Target: DUF3037 domain-containing protein from Actinomycetes, possibly one domain of a longer chain: MSTHLSPSLGFDYALLQAVPRVDRGERINVGALLYCKQADFLAAEIHIDAARLRALDPEVDLTGVTDALEAIRAICAGDPKAGQAGAGTLRSRFGWLTAPRSAVVQTGPVHGGLTADPTAELARLMNRLVR
Starting design, an antibody Fv (H: heavy chain, L: light chain, target residues without a prefix; numbering runs sequentially along each chain): VH: QVQLQQSDAELVKPGASVKISCKASGYKFRAFTMHWAKQKPEQGLEWIGYIRMFFRETKYNEKFKGKATLTADKSSSTAYMQLNSLTSEDSAVYFCKRGWYAHWGQGTTLTVSS VL: DIQMTQSPASLSVSVGETVTITCRASENIDDDWAWYQQKQGKSPQLLVYARDQLADGVPSRFSGSGSGTQYSLKINSLQSEDFGSYYCQHYGTLPLTFGGGTRLEIK

In silico complex, binder last:
Amino acid sequence: MSTHLSPSLGFDYALLQAVPRVDRGERINVGALLYCKQADFLAAEIHIDAARLRALDPEVDLTGVTDALEAIRAICAGDPKAGQAGAGTLRSRFGWLTAPRSAVVQTGPVHGGLTADPTAELARLMNRLVR
Amino acid sequence: QVQLQQSDAELVKPGASVKISCKASGYKFRAFTMHWAKQKPEQGLEWIGYIRMFFRETKYNEKFKGKATLTADKSSSTAYMQLNSLTSEDSAVYFCKRGWYAHWGQGTTLTVSS
Amino acid sequence: DIQMTQSPASLSVSVGETVTITCRASENIDDDWAWYQQKQGKSPQLLVYARDQLADGVPSRFSGSGSGTQYSLKINSLQSEDFGSYYCQHYGTLPLTFGGGTRLEIK
Repeated sequence: MSTHLSPSLGFDYALLQAVPRVDRGERINVGALLYCKQADFLAAEIHIDAARLRALDPEVDLTGVTDALEAIRAICAGDPKAGQAGAGTLRSRFGWLTAPRSAVVQTGPVHGGLTADPTAELARLMNRLVR
Repeated sequence: QVQLQQSDAELVKPGASVKISCKASGYKFRAFTMHWAKQKPEQGLEWIGYIRMFFRETKYNEKFKGKATLTADKSSSTAYMQLNSLTSEDSAVYFCKRGWYAHWGQGTTLTVSS
Repeated sequence: DIQMTQSPASLSVSVGETVTITCRASENIDDDWAWYQQKQGKSPQLLVYARDQLADGVPSRFSGSGSGTQYSLKINSLQSEDFGSYYCQHYGTLPLTFGGGTRLEIK
């Protein structure tokens, strides 16, 4: 048991969801996005299960889904390739990433929580909700 | 408890470079951004930039691009700031601080003297 | 860049008085600003963050307030340990900027 317990950091997260057919509304979790203001932390992790995606839509563009997810990750990282979307504060990037839009990759609702370590929390969310 | 222990004061000649260290303890180093600030005597504080440990992302105040370079060593939980092409205008106290606000290092005094 | 205009630049007051220090931002920064106290020869210490949240261990005689572009730090019933310098800072956009500071001295 860890005795290092200071779960005082508030965080927000949203799942990243592939929606192969927007008209059908079926979706699968393909990643998680987490923002922690106090730690000045923003990151996304991705995991694509190609078989499950193809079961939803045999015509799914896996490269397009992957490219969209990597673009999200580049925004979180402030990568120059992300352009203006990656140039702002981490809060503004999170706001931009979680804004509603009609796309093959969408974000789910924003949820809140407390954690002692946002990097560990993101890994936990991936294991529990995505993989 | 959070501690940020900075390297000792430096006295250097114009034109030289210096590397100031900031050793972090008491928290998950990779989870928090490290900021740096400059304070000249009888002047206010200026933000230099930050380094994010998770992605190694750096952002700089335009005033310090080319002057300052921010790096970090995750294995030693130490952030570094290198200052290049030093002039007397670079004489100041330099601070590391964790995140947007909160914990500050004790400061490192840099004196650039010919 | 957001300009932070802090006033007054200095104050000479007596123990027991009430002081207000004001910082004006050139743009709206929501709740993303902080106040620091700095004693001579020391690093800044956080007093207030997120507009009006007191940092742990800060006496209740300190309070932050404001909205939009104007923010104030109020110190009620000054104590001898409150003399020093005070700085506002925003963290709403890049680059971060600080106010010019207020030196609070004993009259």

Everything below, structures and effects on binding alike, was computed by a structure prediction model rather than measured, and real binding may differ.

### H:F32G + H:F55D

This variant replaced phenylalanines in CDR-H1 and CDR-H2, and it was predicted to weaken binding greatly, so the starting design remained the incumbent. H:F32 had rested on the target's L9 and A39, and H:F55 on A43, C76 and A77. The model could not place the variant with confidence, so there were no new contacts to compare. A likely reason is that glycine has no side chain to cover L9, while aspartate brings a charge to a mostly nonpolar patch. The two mutations came together, so their shares of the loss are unknown.

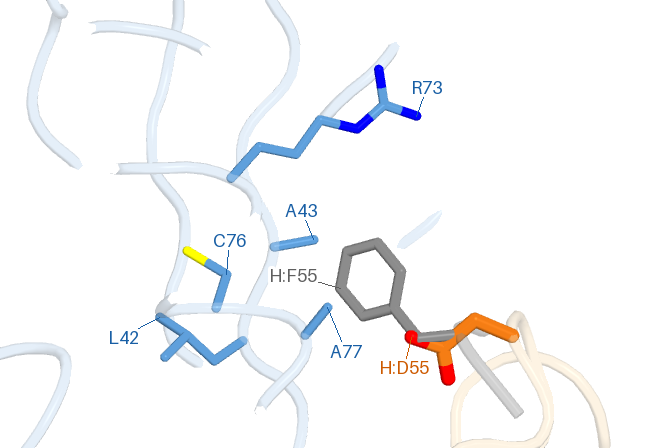
H:F55D, laid onto the earlier design's pose, with target residues L42, A43, R73, C76 and A77; the old side chain is gray, the new one orange and the target's residues blue. The close-ups each come from a single predicted structure, whose polar contacts are dashed; the text counts only contacts that most of the models share.

### H:K59T

Predicted affinity fell sharply with this single CDR-H2 mutation, and the incumbent stayed. H:K59 sat near the target's R93, a pairing of like charges that looks unfavorable on paper. Removing the lysine might therefore have been expected to help, yet the variant had no reliable predicted pose. The listed contacts do not explain why.

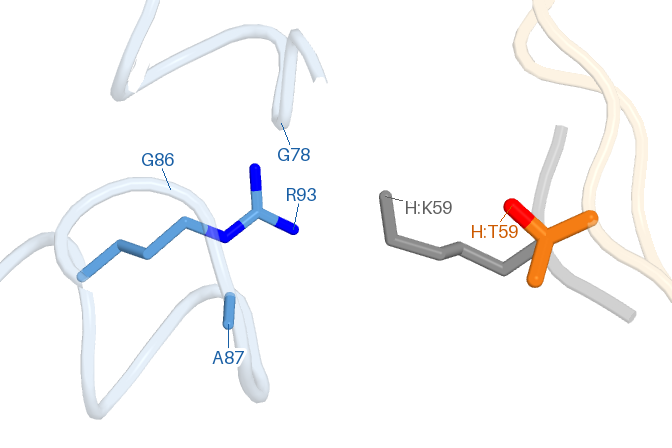
H:K59T, with target residues G78, G86, A87 and R93.

### H:R52H + H:F55I + H:E57T + L:D32S

Three mutations in CDR-H2 and one in CDR-L1 made a variant that was predicted to bind far more weakly; none was kept. In the incumbent, H:R52 hydrogen-bonded to the backbone of the target's L42 and C76 and lay against L90. H:F55 covered A43, C76 and A77, H:E57 formed a salt bridge with R93, and L:D32 formed salt bridges with K37 and R91. The variant's own interface could not be modelled confidently. Losing the acidic partners of basic target residues probably contributed, but four simultaneous changes cannot be untangled.

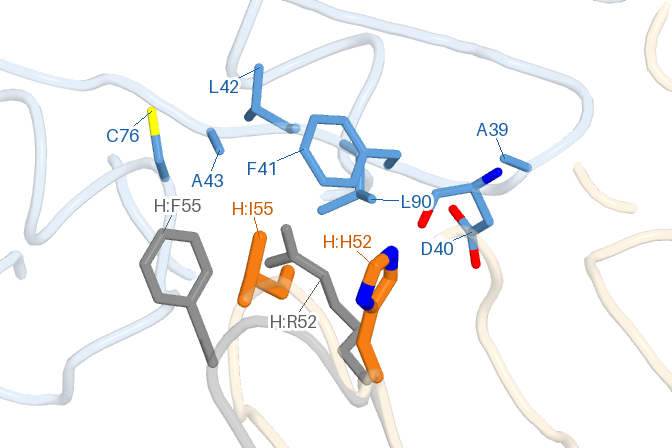
H:R52H and H:F55I, laid onto the earlier design's pose, with target residues A39, D40, F41, L42, A43, C76 and L90.

### H:K28T + H:R30T + H:A31S + L:L94N

This variant, with three mutations in CDR-H1 and one in CDR-L3, was predicted to strengthen binding and became the incumbent with all four in place. H:K28 had only rested on the target's D117; H:T28 hydrogen-bonded to D117 and also touched T119. H:T30 gained a hydrogen bond to T119, where H:R30 had made only slight contact. H:S31 kept the contact of H:A31 with P118 and added hydrogen bonds to D117 and T119, one of them from its own backbone. L:N94 had no lasting contact with the target.

There were losses too: H:Y50's hydrogen bond to R93, H:F54's contact with T119 and L:D32's salt bridge with R91. The gain probably reflects small hydroxyl side chains suiting the polar D117 and T119, though the mutations were not tested separately.

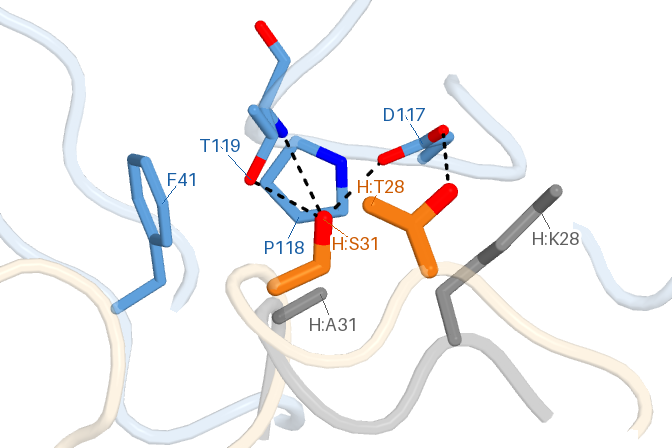
H:A31S and H:K28T, with target residues F41, D117, P118 and T119.

### H:T33S

Trimming this CDR-H1 threonine to serine was predicted to strengthen binding, and the mutation was carried forward. Both residues paired backbone to backbone with the target's A39 and lay against D40. The threonine had hydrogen-bonded to the backbone of D40, whereas the serine hydrogen-bonded to D40's side chain. H:R52 also gained a hydrogen bond to the D40 backbone. Serine keeps the hydroxyl in a smaller side chain, which may fit better beside D40.

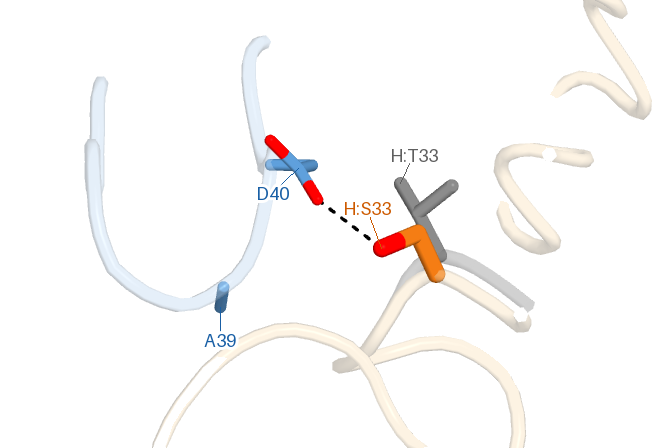
H:T33S, with target residues A39 and D40.

### H:Y50F + H:R52Q + H:F54W + H:E57Q

With four mutations across CDR-H2, predicted affinity dropped by a large margin and the incumbent was retained. H:Y50 had made only slight contact with the target's D40 and L90. H:R52 was the busier residue, hydrogen-bonding to the backbone of D40, L42 and C76, while H:F54 covered F41 and A43 and H:E57 held R93 through a salt bridge. No trustworthy pose emerged for the variant. Glutamine is polar but uncharged, so the loss of the H:E57 charge opposite R93 is one plausible cause among four changes.

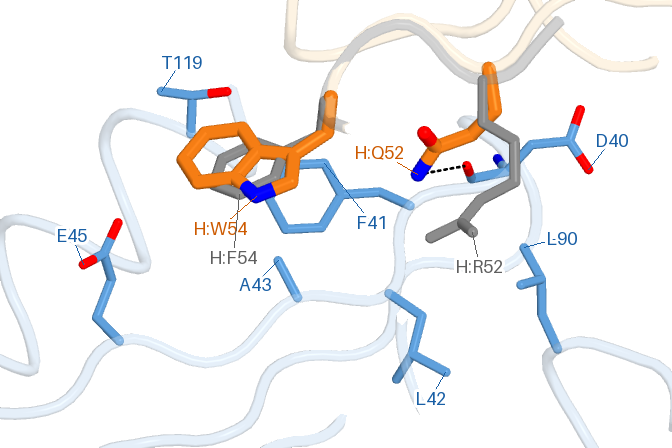
H:R52Q and H:F54W, with target residues D40, F41, L42, A43, E45, L90 and T119.

### H:F54V

This CDR-H2 mutation left predicted affinity about where it was, so the incumbent kept its phenylalanine. H:F54 had lain against the target's F41 and A43; the shorter H:V54 still reached F41 but lost A43. A smaller nonpolar side chain seems to be enough here, perhaps because contact with F41 survives.

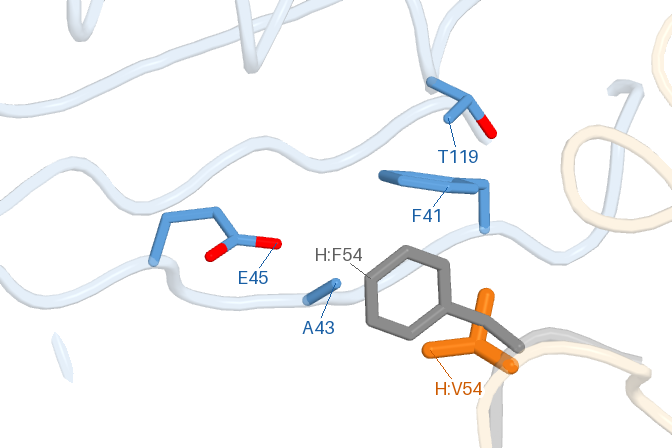
H:F54V, with target residues F41, A43, E45 and T119.

### L:D32K

Reversing the charge at this CDR-L1 position was predicted to weaken binding greatly, and the mutation was dropped. L:D32 had formed a salt bridge with the target's K37. A lysine there would set positive against positive, and repulsion is the likely reason for the fall. The model gave no confident placement, so the repulsion is inferred rather than seen.

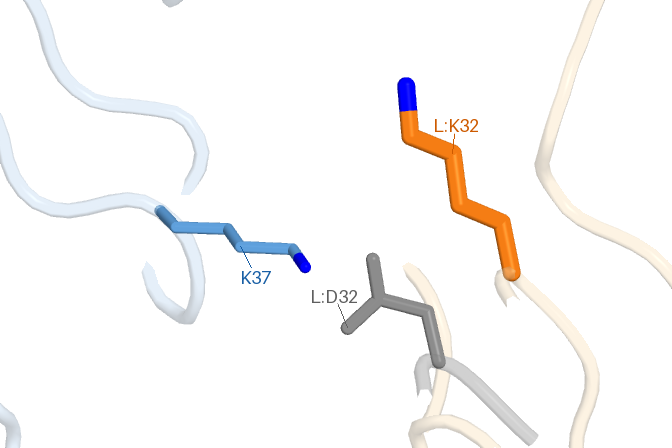
L:D32K, with target residue K37.

### H:G99R

Predicted affinity rose when this CDR-H3 glycine became arginine, and the variant became the incumbent. The glycine had made only marginal contact with the target's Q38 and D40. H:R99 lay along Q38, A39 and D40 and formed a salt bridge with D40. Nearby, L:D32 gained a hydrogen bond to Q38 and L:N94 one to D40, while H:R52 exchanged its hydrogen bond to the D40 backbone for packing against that residue. The simplest reading is that a positive side chain suits the acidic D40.

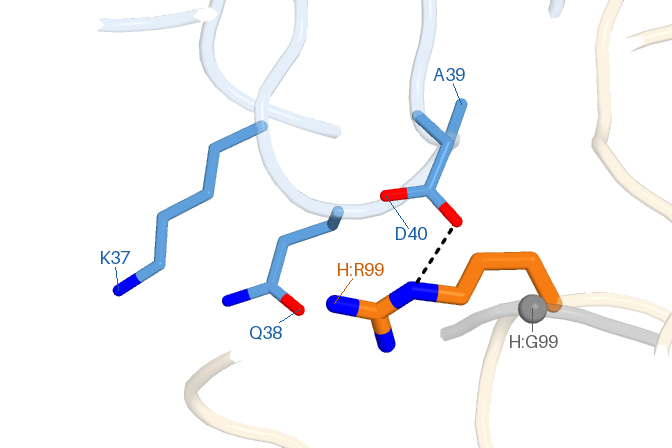
H:G99R, with target residues K37, Q38, A39 and D40.

### H:S33D + L:Y91N

This pair, one mutation in CDR-H1 and one in CDR-L3, was predicted to weaken binding by a large margin; the incumbent was unchanged. H:S33 had hydrogen-bonded to the target's D40 and paired with A39 through its backbone. L:Y91 had only grazed Q38. The variant's pose was too uncertain to read. An aspartate facing D40 would place two negative charges close together, a probable source of trouble, but the pair does not rule out a part for L:Y91N.

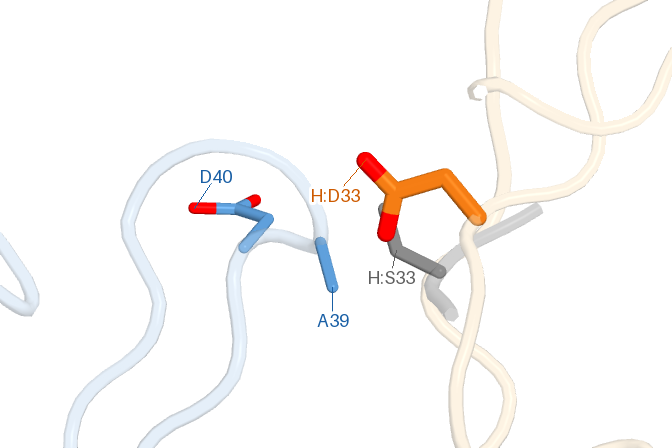
H:S33D, with target residues A39 and D40.

### H:W100L

Predicted affinity was essentially unchanged by this CDR-H3 mutation, and the tryptophan stayed in the incumbent. H:W100 had covered the target's P7, L9 and Q38, while H:L100 settled against L5 instead. H:Y50 came into contact with D40 and H:R52 regained a hydrogen bond to its backbone, whereas H:R99 lost A39. Leucine is smaller but still nonpolar, so its contact with L5, together with the shifts around D40, may have offset what the tryptophan gave up.

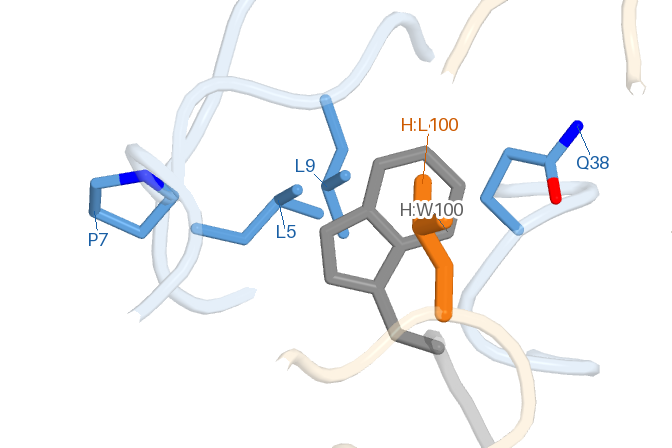
H:W100L, with target residues L5, P7, L9 and Q38.

### H:F55S

Swapping this CDR-H2 phenylalanine for serine made no real difference to predicted affinity, and it was not adopted. H:F55 had touched the target's A43, C76 and A77; H:S55 kept only A77. H:R52 gave up its hydrogen bonds to the backbone of L42 and C76 but formed a salt bridge with D40, and H:H35 lost its hydrogen bond to D40. The new salt bridge may have compensated for the losses. The broad aromatic contact of H:F55 was evidently not essential to the prediction.

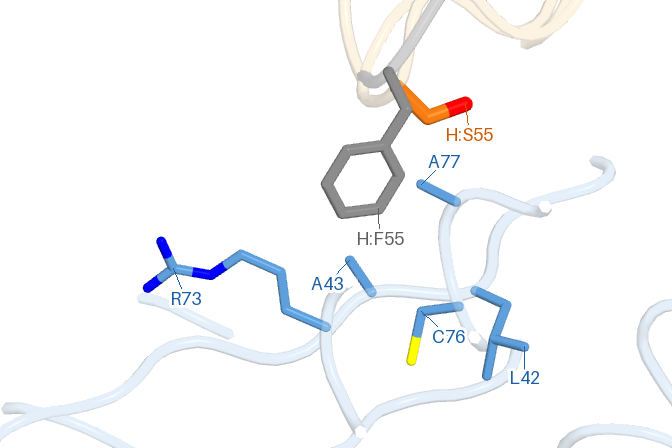
H:F55S, with target residues L42, A43, R73, C76 and A77.

### H:S31Y

A tyrosine at this CDR-H1 position was predicted to weaken binding greatly, and the incumbent kept its serine. H:S31 had hydrogen-bonded to the target's D117 and T119 while resting on P118. Tyrosine also carries a hydroxyl, so its much greater size is the likelier problem at such a close contact. With no dependable pose, a clash could not be confirmed.

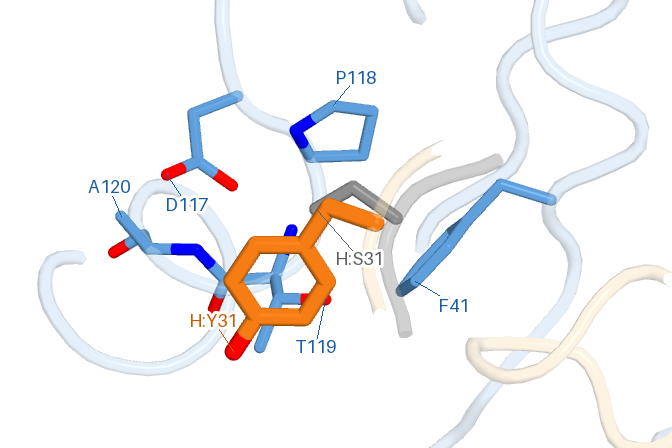
H:S31Y, laid onto the earlier design's pose, with target residues F41, D117, P118, T119 and A120.

### H:T28Y + H:W100Y

Tyrosines in CDR-H1 and CDR-H3 together were predicted to weaken binding, and neither was carried forward. H:Y28 still lay against the target's D117 but lost the threonine's hydrogen bond to it and the contact with T119. H:Y100 touched the same residues as the tryptophan: P7, L9 and Q38. H:R99 lost its contact with Q38. The missing hydrogen bond at position 28 is consistent with the fall, but the variant does not isolate it.

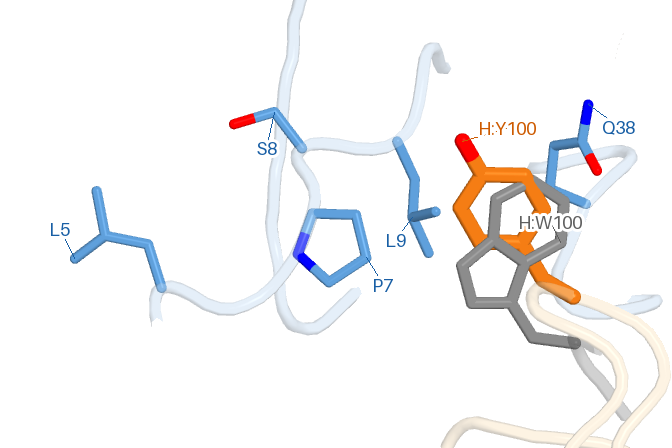
H:W100Y, with target residues L5, P7, S8, L9 and Q38.

### H:F54Y + H:R99K

This CDR-H2 and CDR-H3 pair was predicted to strengthen binding, and both mutations entered the incumbent. H:Y54 kept the phenylalanine's contacts with the target's F41 and A43 and added a hydrogen bond to E45. H:K99 preserved the salt bridge with D40 and the contact with Q38 but let go of A39. H:Y50 gained contact with D40, and L:N94 lost its hydrogen bond there. The added polar contact with E45 is a reasonable explanation, though the two mutations were never separated.

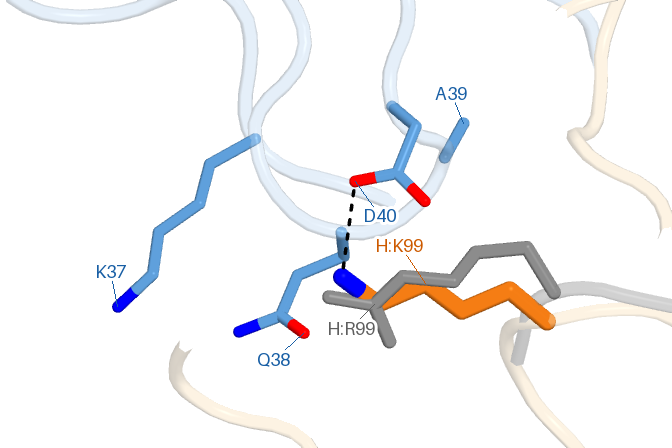
H:R99K, with target residues K37, Q38, A39 and D40.

### H:S31D + H:R52L + H:Y101L + L:D32E

Predicted affinity fell steeply for this variant, which changed all three heavy-chain CDRs and CDR-L1, and the incumbent stood. H:S31 had bonded to the target's D117 and T119, H:R52 to the backbone of L42 and C76, and L:D32 to K37 and Q38, while H:Y101 lay on S6 and P7. The model offered no confident pose. An aspartate at position 31 would bring a second negative charge near D117, and leucine at 52 cannot hydrogen-bond through its side chain. Either could matter, but the drop belongs to the whole set.

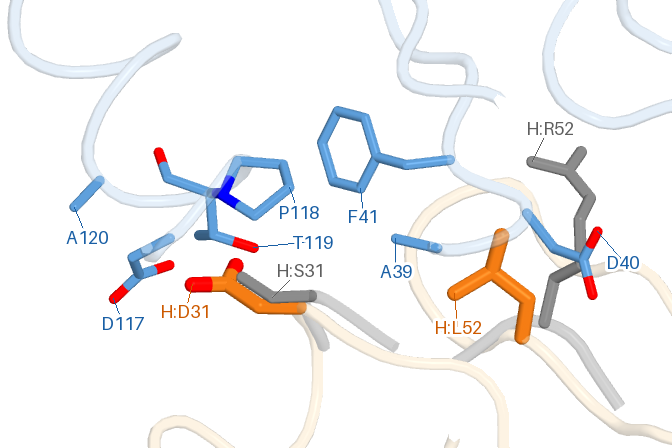
H:R52L and H:S31D, laid onto the earlier design's pose, with target residues A39, D40, F41, D117, P118, T119 and A120.

### The overall best

The best design was the variant that added H:F54Y + H:R99K. It also carried H:K28T, H:R30T, H:A31S, H:T33S and L:L94N, and it was predicted to bind far more strongly than the starting design.

Best design: VH: QVQLQQSDAELVKPGASVKISCKASGYTFTSFSMHWAKQKPEQGLEWIGYIRMYFRETKYNEKFKGKATLTADKSSSTAYMQLNSLTSEDSAVYFCKRKWYAHWGQGTTLTVSS VL: DIQMTQSPASLSVSVGETVTITCRASENIDDDWAWYQQKQGKSPQLLVYARDQLADGVPSRFSGSGSGTQYSLKINSLQSEDFGSYYCQHYGTNPLTFGGGTRLEIK

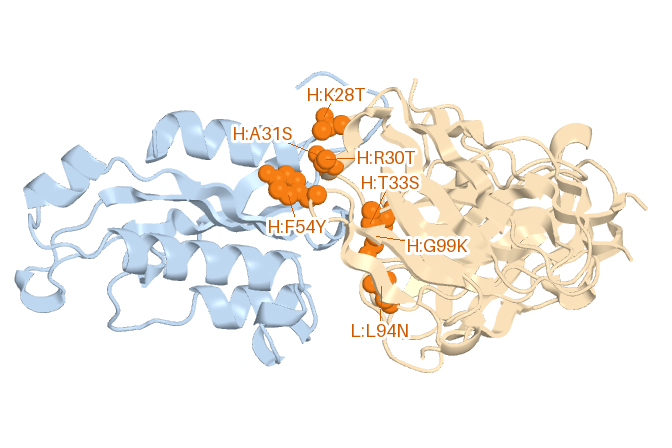
The whole final complex, with the target in pale blue, the binder in pale orange and the side chains that differ from the start as orange spheres.

### What this target wants from a binder

The predictions favor building around the target's D40. A small hydroxyl side chain at H:33 and a positive one at H:99 suit it; aspartate at H:33 fared badly, though only alongside another mutation. H:R52 links D40 to the backbone of L42 and C76, and every variant that replaced it was predicted to be much weaker, always in company with other changes.

At the D117 to T119 edge, the predictions favor small hydroxyl residues at H:28, H:30 and H:31. Tyrosine at H:31 is best avoided, and aspartate there is suspect. Basic target residues call for acidic partners: L:D32 for K37, where lysine was strongly disfavored, and probably H:E57 for R93. H:K59 is worth keeping, even though its contacts do not show why.

The nonpolar surface is more forgiving. H:54 tolerated valine, and tyrosine there may add a useful bond to E45. Serine at H:55 and leucine at H:100 each left predicted affinity about level, so these positions offer some freedom as long as the charged and hydrogen-bonding contacts around them are preserved.